The target is a hydrophobin from Sordariales.

Target sequence: MQVTTFAILTAALAGNALAIGDCVPGRFYCGFTFLDSQTNIARWRPILEGALDAAHPPVSHSLISDVLYICQTPTSVIVDEACPLFDNKRCQPKESTLCGGPNGVNACCAK

Starting minibinder: NLDREFKRFRKFYRDFTNEQFARYERIAARASSSSSSSSSSEAEEIARELEEIRQKFVEAFRLYQRIRALQ

Predicted complex (target, then binder):
């Protein structure tokens, strides 16, 4: 009983099992990770566009997939870095060895 | 300068949270592999360790938010 309860909490805290489409507050994500299906595009594109508009300075929507966001609440993000604007980097998924993967939880900007 | 210090902090934050996730995975694997972990004191200790890791994530994120606000 108690071991089963901890296994459920473990899966939820691993991030990918919370709710498909929700993010884990404090973790970094690339835009393309949010925009991986028609359902997620409909949900997340307006949210990501709002974050790009709110950035200082604002970031072009054309970069939406290649921006590194940090999750604020399960349904909101802010821009951390527009990867292509600095050092010609690209947003790398959390599984990339460039971000310390494959067992890491955070995406990053890297070449 | 402040930009370089913030970049160093962001790298530290990512590395720190990745390390806490790895620790979390090792504890979770131990709990899942032990079919005899029905003892309430053992389960309570595992729960306490997992909660400690969760609190470290929360604290690191709050620090990130405060430093971000200085920009």
């Amino acid at each position: 009983m108690q071991v089963t309860t901890f296994a459920i909490l473990t899966a939820a805290l691993a991030g990918n099992a919370l709710a498909i489409g929700d993010c884990v507050p404090g973790r970094f994500y690339c835009g393309f990770t949010f925009l991986d299906s028609q359902t997620n595009i409909a949900r997340w594109r307006p949210i990501l566009e709002g974050a790009l508009d709110a950035a200082h300075p604002p970031v072009s929507h054309s970069l939406i997939s290649d921006v590194l966001y940090i999750c604020q609440t399960p349904t909101s993000v802010i821009v951390d870095e527009a990867c292509p604007l600095f050092d010609n980097k690209r947003c790398q998924p959390k599984e990339s060895t460039l971000c310390g993967g494959p067992n890491g939880v955070n995406a990053c900007c890297a070449k | 300068n402040l930009d370089r210090e913030f970049k160093r902090f962001r790298k530290f934050y990512r590395d720190f949270t990745n390390e806490q996730f790895a620790r979390y995975e090792r504890i979770a694997a131990r709990a899942s592999s032990s079919s005899s972990s029905s003892s309430s004191s053992e389960a309570e200790e595992i729960a306490r360790e997992l909660e400690e890791i969760r609190q470290k994530f929360v604290e690191a994120f709050r620090l990130y938010q405060r430093i971000r606000a200085l920009q």

All structures and outcomes here were predicted by computer, and none was measured.

## Round 1

F21I+E25P+R54H changed both binder helices. F21 lay against target A14 and V105, R54 touched target L13, and E25 had no lasting partner. Predicted affinity fell, and the binder could not be reliably placed. Proline may have disrupted helix 1, though the other edits could also have contributed.

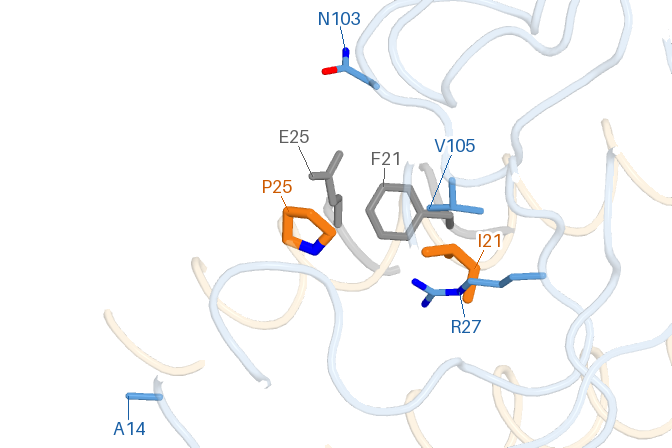
F21I+E25P near target A14, R27 and V105, with old side chains gray, new ones orange and target residues blue. Dashes in these pictures mark polar contacts in a single prediction; some don't hold up in repeat predictions, and the text doesn't count them.

## Round 2

In R10Y+Q65I, the old R10 formed salt bridges with target D80 and E81, while Q65 only grazed target Q72. Computed binding went down, leaving no dependable pose. Losing a positive charge beside two carboxylates seems the likelier cause.

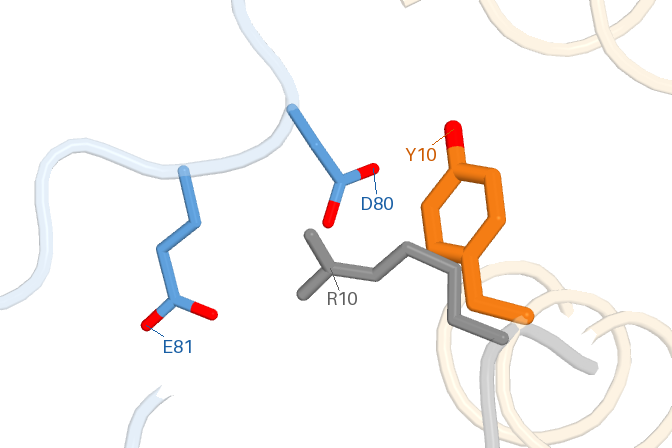
R10Y beside target D80 and E81.

## Round 3

R14Y+N18H replaced an arginine resting on target F28, N106 and C108, and an asparagine that touched target G104 and hydrogen-bonded to the backbone of V105 and N106. The modelled interaction got weaker and its geometry uncertain. Rigid rings may fit this target loop poorly.

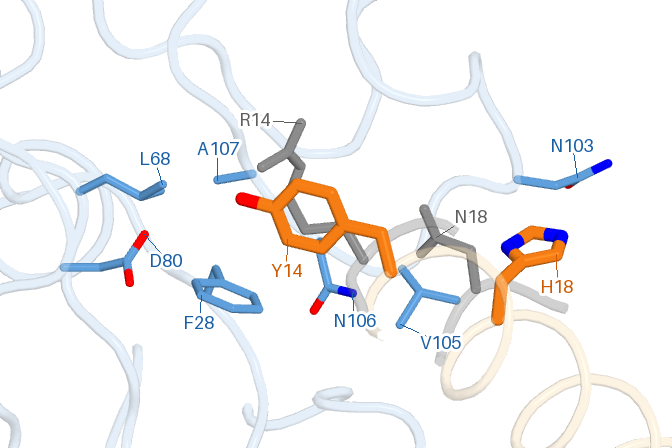
R14Y+N18H with target F28, V105 and N106.

## Round 4

F21E+Y24A removed two aromatics: F21, on target A14 and V105, and Y24, which touched target T10 and L13 and hydrogen-bonded to the L9 backbone. Predicted affinity was about level, so the starting design remained the baseline.

In a shifted pose, E21 met target F6 and V105 and formed a salt bridge with target R27. A24 touched target L9, and binder R54 left target L13. The new contacts may have offset the lost ones.

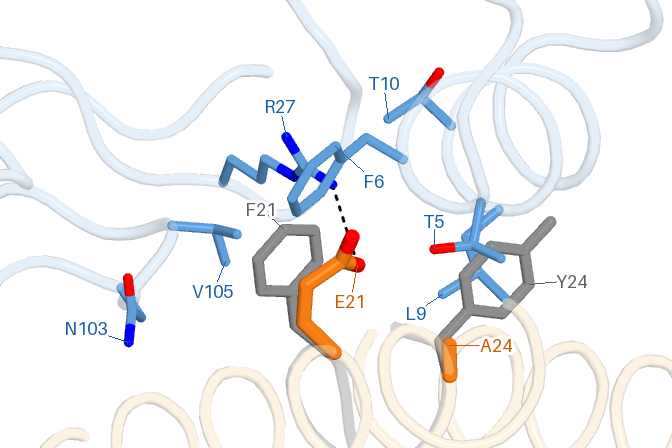
F21E+Y24A among target F6, L9, R27 and V105.

## Round 5

Y24A+F57Y+Q65M again took the tyrosine away from target L9, T10 and L13. On helix 2, F57 had no consistent contact and Q65 just brushed target Q72. Computed binding went up sharply, and this became the baseline.

The binder repositioned, leaving A24 without a steady partner. Y57 packed against target L13 and G26 and hydrogen-bonded to the P25 backbone, which phenylalanine's side chain cannot do. M65 gave target I70 a nonpolar neighbor. Both plausibly helped, but no edit was tested alone.

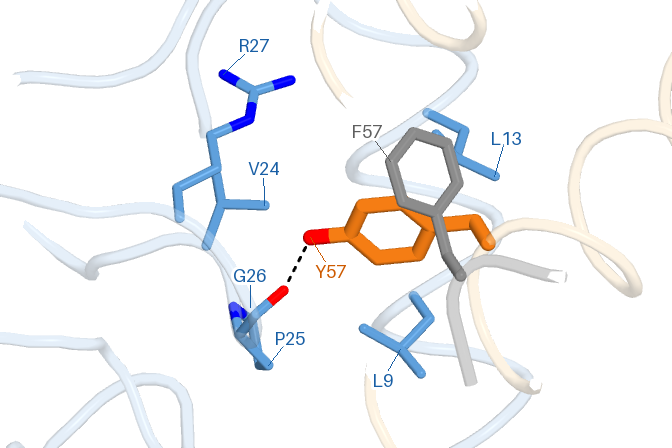
F57Y with target L13, P25 and G26.

## Round 6

F21Y+A28F enlarged F21, now touching only target V105, and A28, now without a stable contact. The modelled interaction was essentially unchanged, and neither edit was kept. Y21 stayed on V105, while F28 reached target M1 and T5, perhaps too near the chain's end to offer a firm hold.

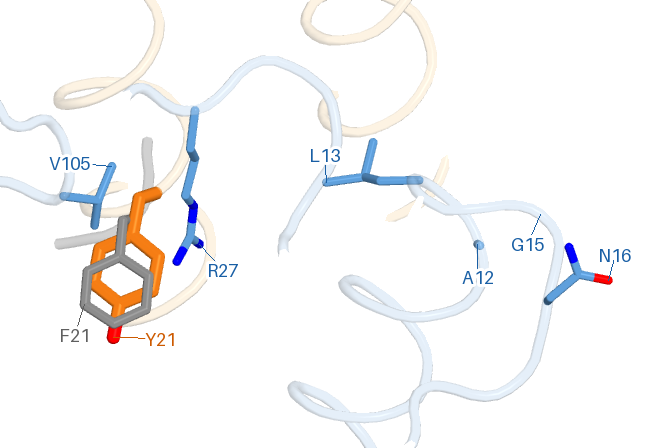
F21Y near target L13, R27 and V105.

## Round 7

Next came Y13H+F21L. Binder Y13 hydrogen-bonded to the target G26 backbone and leaned on target F28, and F21 contacted target V105. A large predicted loss followed, with no trustworthy pose. Position 21 had tolerated other residues, which points toward histidine being too short to reproduce the tyrosine's bond.

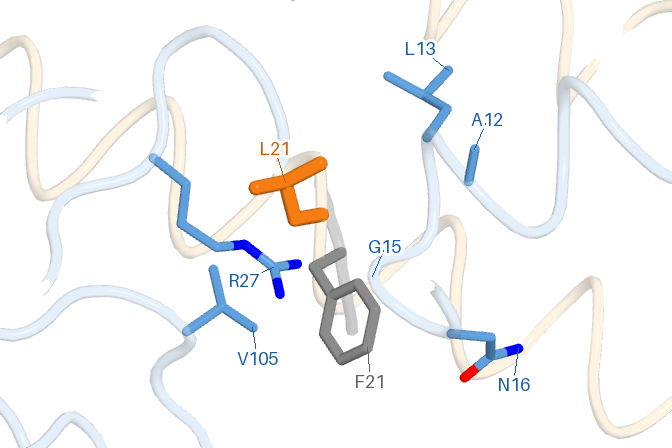
F21L near target L13, R27 and V105.

## Round 8

F21Y+Y57F added a hydroxyl beside target V105 and removed the one bonded to the target P25 backbone. The variant was inferior by the score.

Y21 touched target L13 and V105, but F57 held only L13, losing P25 and G26, and binder R54 came off L13. Since F21Y had appeared harmless in round 6, the Y57 hydroxyl probably mattered.

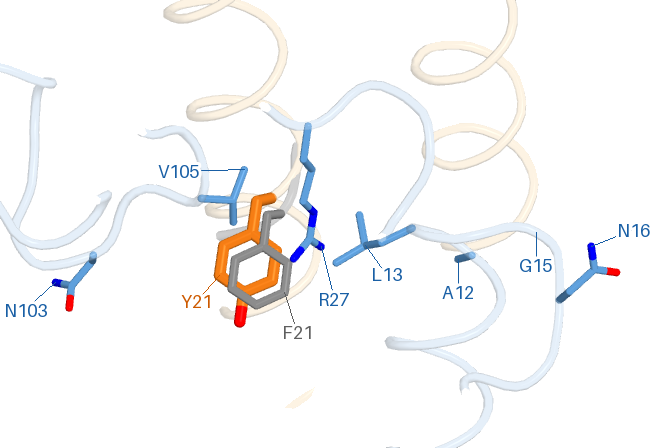
F21Y with target L13, N103 and V105.

## Round 9

R54F+M65F put rings where R54 met target L13 and M65 met target I70. Predicted affinity fell steeply. F54 lay on target F6 and L9 instead, F65 spread across target I70, Q72 and I78, and binder Y57 lost L13. Uncovering L13 may have hurt, although the contacts do not clearly explain so large a drop.

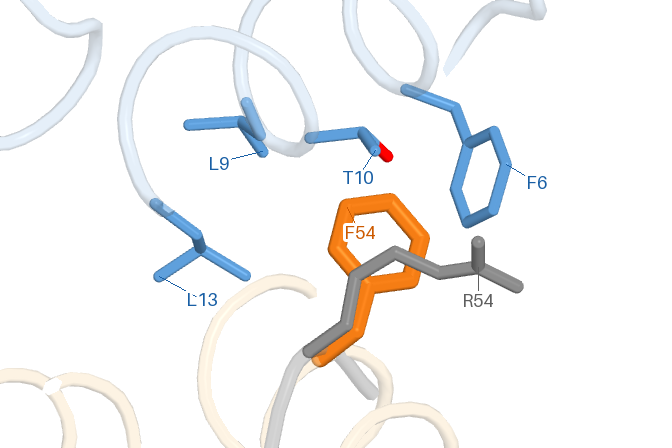
R54F beside target F6, L9 and L13.

## Round 10

F21T+A28L shrank the residue on target V105 and lengthened A28, which lacked a regular partner. The result was a predicted gain and a new baseline.

T21 still touched V105, L28 reached target T10 and L13, and binder R68 gained packing against target D80. Leucine may suit this largely nonpolar target helix, but its share cannot be separated from threonine's.

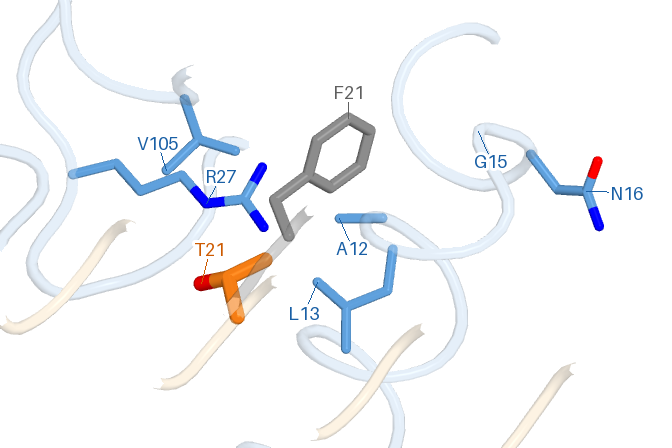
F21T near target L13, R27 and V105.

## Round 11

F61L+R68Y altered helix 2, where F61 covered target P25, G26 and I70. R68 formed a salt bridge with target D80 and hydrogen bonds to the V79 and D80 backbone. Computed binding went down a long way, and no reliable pose emerged. Leucine may cover that patch less well than a broad ring, though the tyrosine could also have interfered.

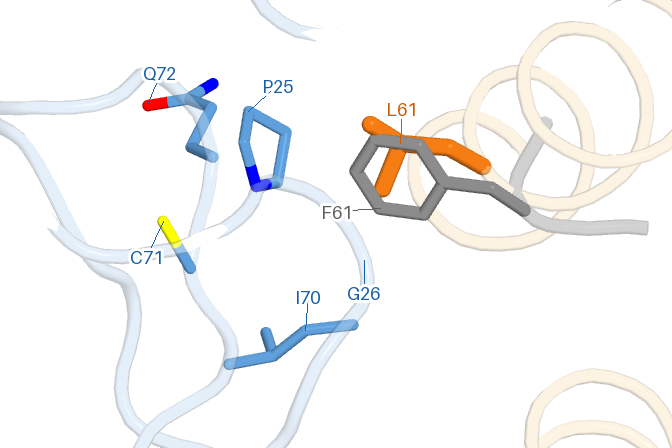
F61L with target P25, G26 and I70.

## Round 12

R10Y+L50V replaced the arginine paired with target D80 and E81 and shortened a leucine touching target F6. The modelled interaction got much weaker, with the binder's placement unresolved. As in round 2, the missing charge is the main suspect.

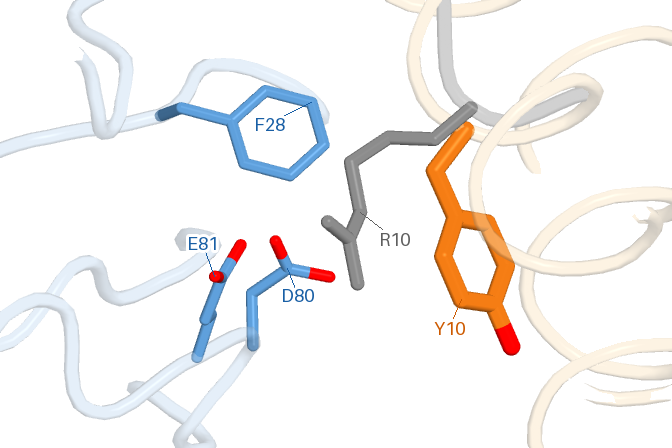
R10Y near target F28, D80 and E81.

## Round 13

R10Y+T17Q+T21I changed three helix 1 contacts: R10's salt bridges to target D80 and E81, T17's hydrogen bond to target N106, and T21's packing against target V105. Predicted affinity fell heavily.

Y10 found no lasting partner. Q17 bonded to target N106 and the G26 backbone, and I21 retained V105. Binder R14 gained a bond to the target A107 backbone, but packing was lost at target N106, G104 and I70. Extra hydrogen bonds apparently could not make up for the salt bridges and packing.

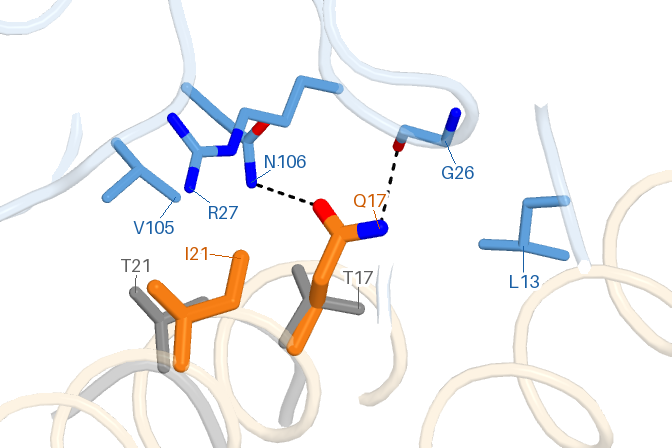
T17Q+T21I with target G26, V105 and N106.

## Round 14

Y13T+T21M+F61W changed Y13, on target G26 and F28; T21, on target V105; and F61, on target P25, G26 and I70. It was far inferior by the score and gave no credible pose. Threonine probably lacks tyrosine's reach, and tryptophan may crowd its site.

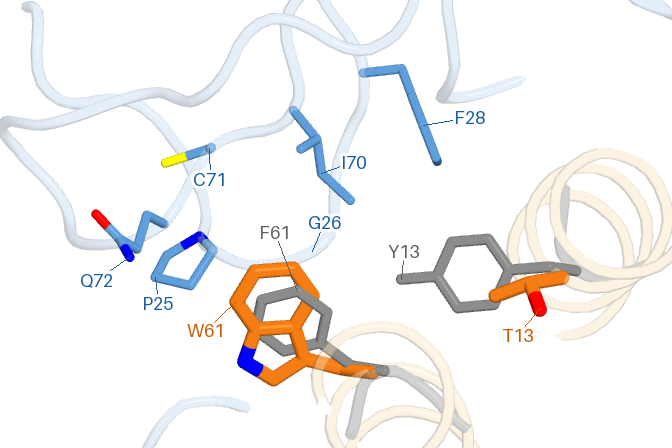
Y13T+F61W among target P25, G26, F28 and I70.

## Round 15

Q20L+R68A replaced a glutamine with no regular target contact and the arginine bonded to target V79 and D80. Computed binding went up, and both edits joined the baseline.

Neither new residue engaged the target steadily, so the contacts do not explain the gain. Leucine and alanine both favor helices, which might have helped. R68 appeared dispensable, casting more suspicion on F61L in round 11.

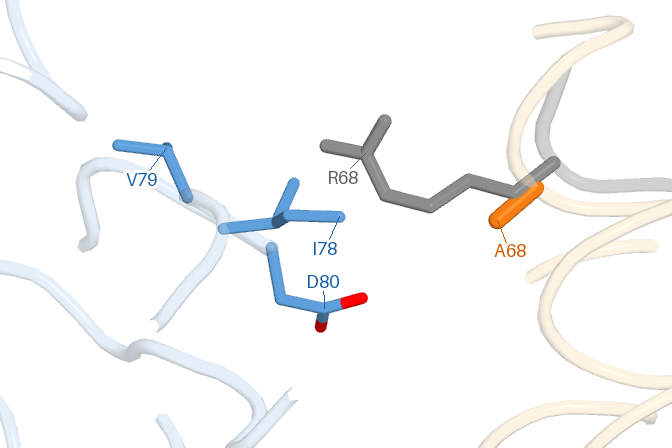
R68A beside target I78, V79 and D80.

## Round 16

In K7A+F61D, the old K7 sat near the similarly charged target K89, and F61 lay over target P25, G26 and I70. The predicted loss was large and the pose uncertain. Any relief from repulsion was probably outweighed by putting a carboxylate on a nonpolar patch.

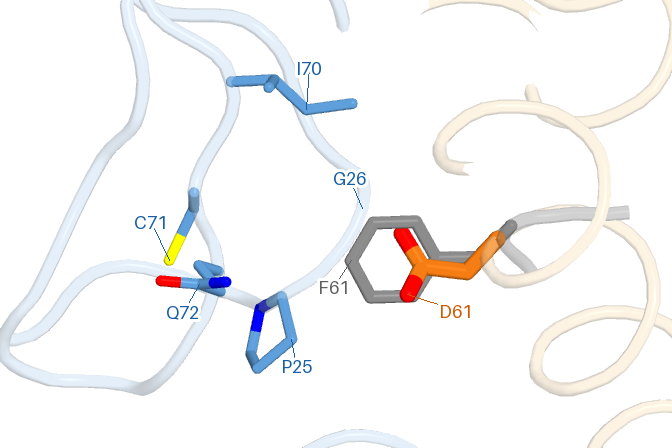
F61D, overlaid on the earlier design's pose, with target P25, G26 and I70.

## Round 17

R10D+R54L reversed the charge facing target D80 and E81 and replaced R54, now against target F6 and L13. The modelled interaction got far weaker, without a convincing placement. Repulsion between binder D10 and the acidic pair is the simplest reading.

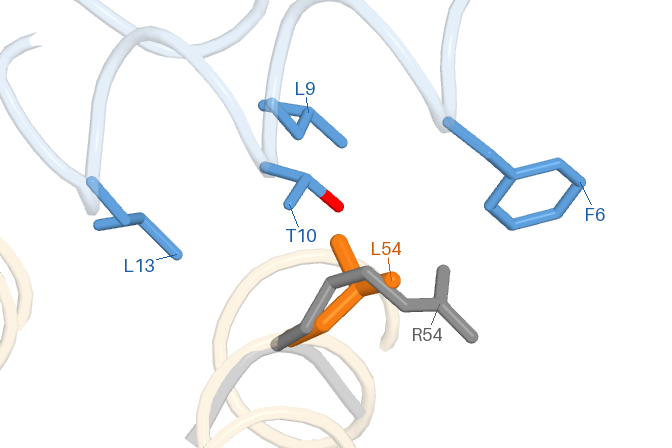
R54L, overlaid on the earlier design's pose, with target F6 and L13.

## Round 18

A24D+R54V changed an alanine that skimmed target L13 and the arginine on target F6 and L13. Predicted affinity held roughly steady, and the baseline stayed. D24 touched L13, while V54 met target F6 and T10. This tolerance suggests that R10D was the bigger problem in round 17.

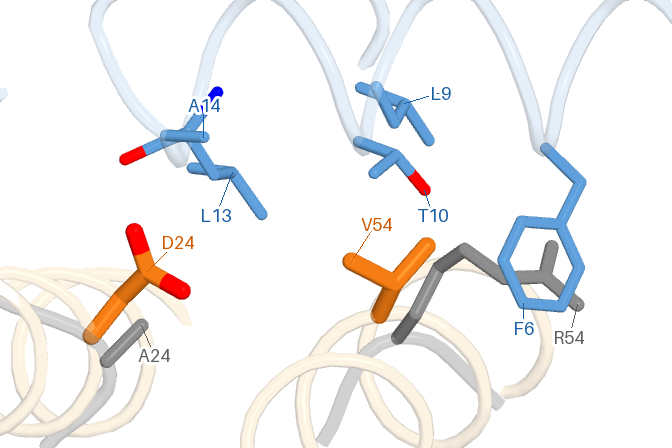
A24D+R54V with target F6, T10 and L13.

## Round 19

R10K+F61M swapped the arginine at target D80 and E81 for another cation, and the ring on target P25, G26 and I70 for a flexible chain. Computed binding went down.

K10 kept both salt bridges and touched target F28, but M61 missed I70. As the pose shifted, hydrogen bonds rearranged: binder T21 gained one to target R27, while N18 lost its bond to target N106 and Y57 its bond to target P25. With the charge preserved, poorer packing at position 61 seems the likelier cause.

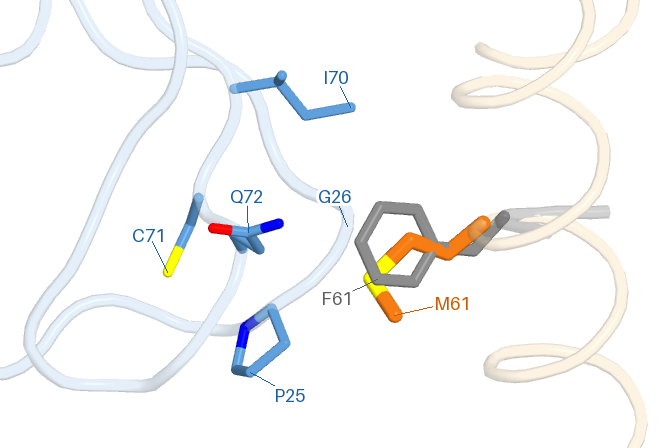
F61M with target P25, G26 and I70.

## What the predictions favor

The best design came from round 15 and was far superior to the start by the score. It carried Q20L+F21T+Y24A+A28L+F57Y+Q65M+R68A.

Final sequence: NLDREFKRFRKFYRDFTNELTARAERILARASSSSSSSSSSEAEEIARELEEIRQKYVEAFRLYMRIAALQ

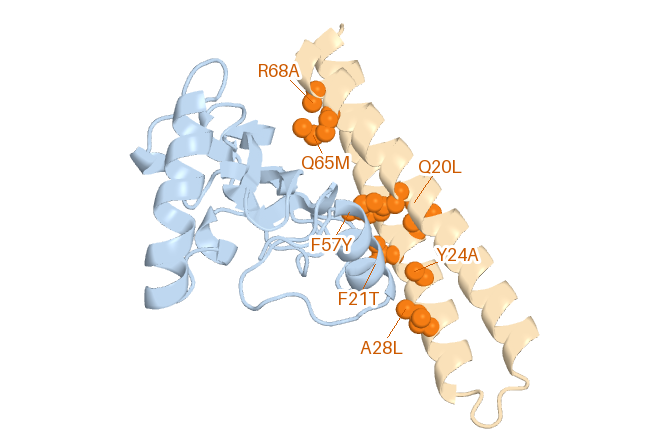
The final complex, with the target pale blue, the binder pale orange and side chains that differ from the start as orange spheres.

Because edits always came in groups, preferences at single positions are inferred. The predictions favor an aromatic cluster around target P25, G26, F28 and I70: tyrosines at binder positions 13 and 57 to bond with the backbone, phenylalanine at 61, and Y64 and M65 alongside. They also favor a positive residue at 10, facing target D80 and E81. Binder R14, T17 and N18 supplied packing and hydrogen bonds around target N106 and seem worth retaining.

Binder positions 21, 24 and 54 allowed more variety, leucine at 28 appeared to suit the target helix, and 68 needed no salt bridge. The predictions argue against a neutral or acidic residue at 10, shorter residues at 13, losing the hydroxyl at 57, replacing F61, phenylalanines at both 54 and 65, and probably proline within helix 1.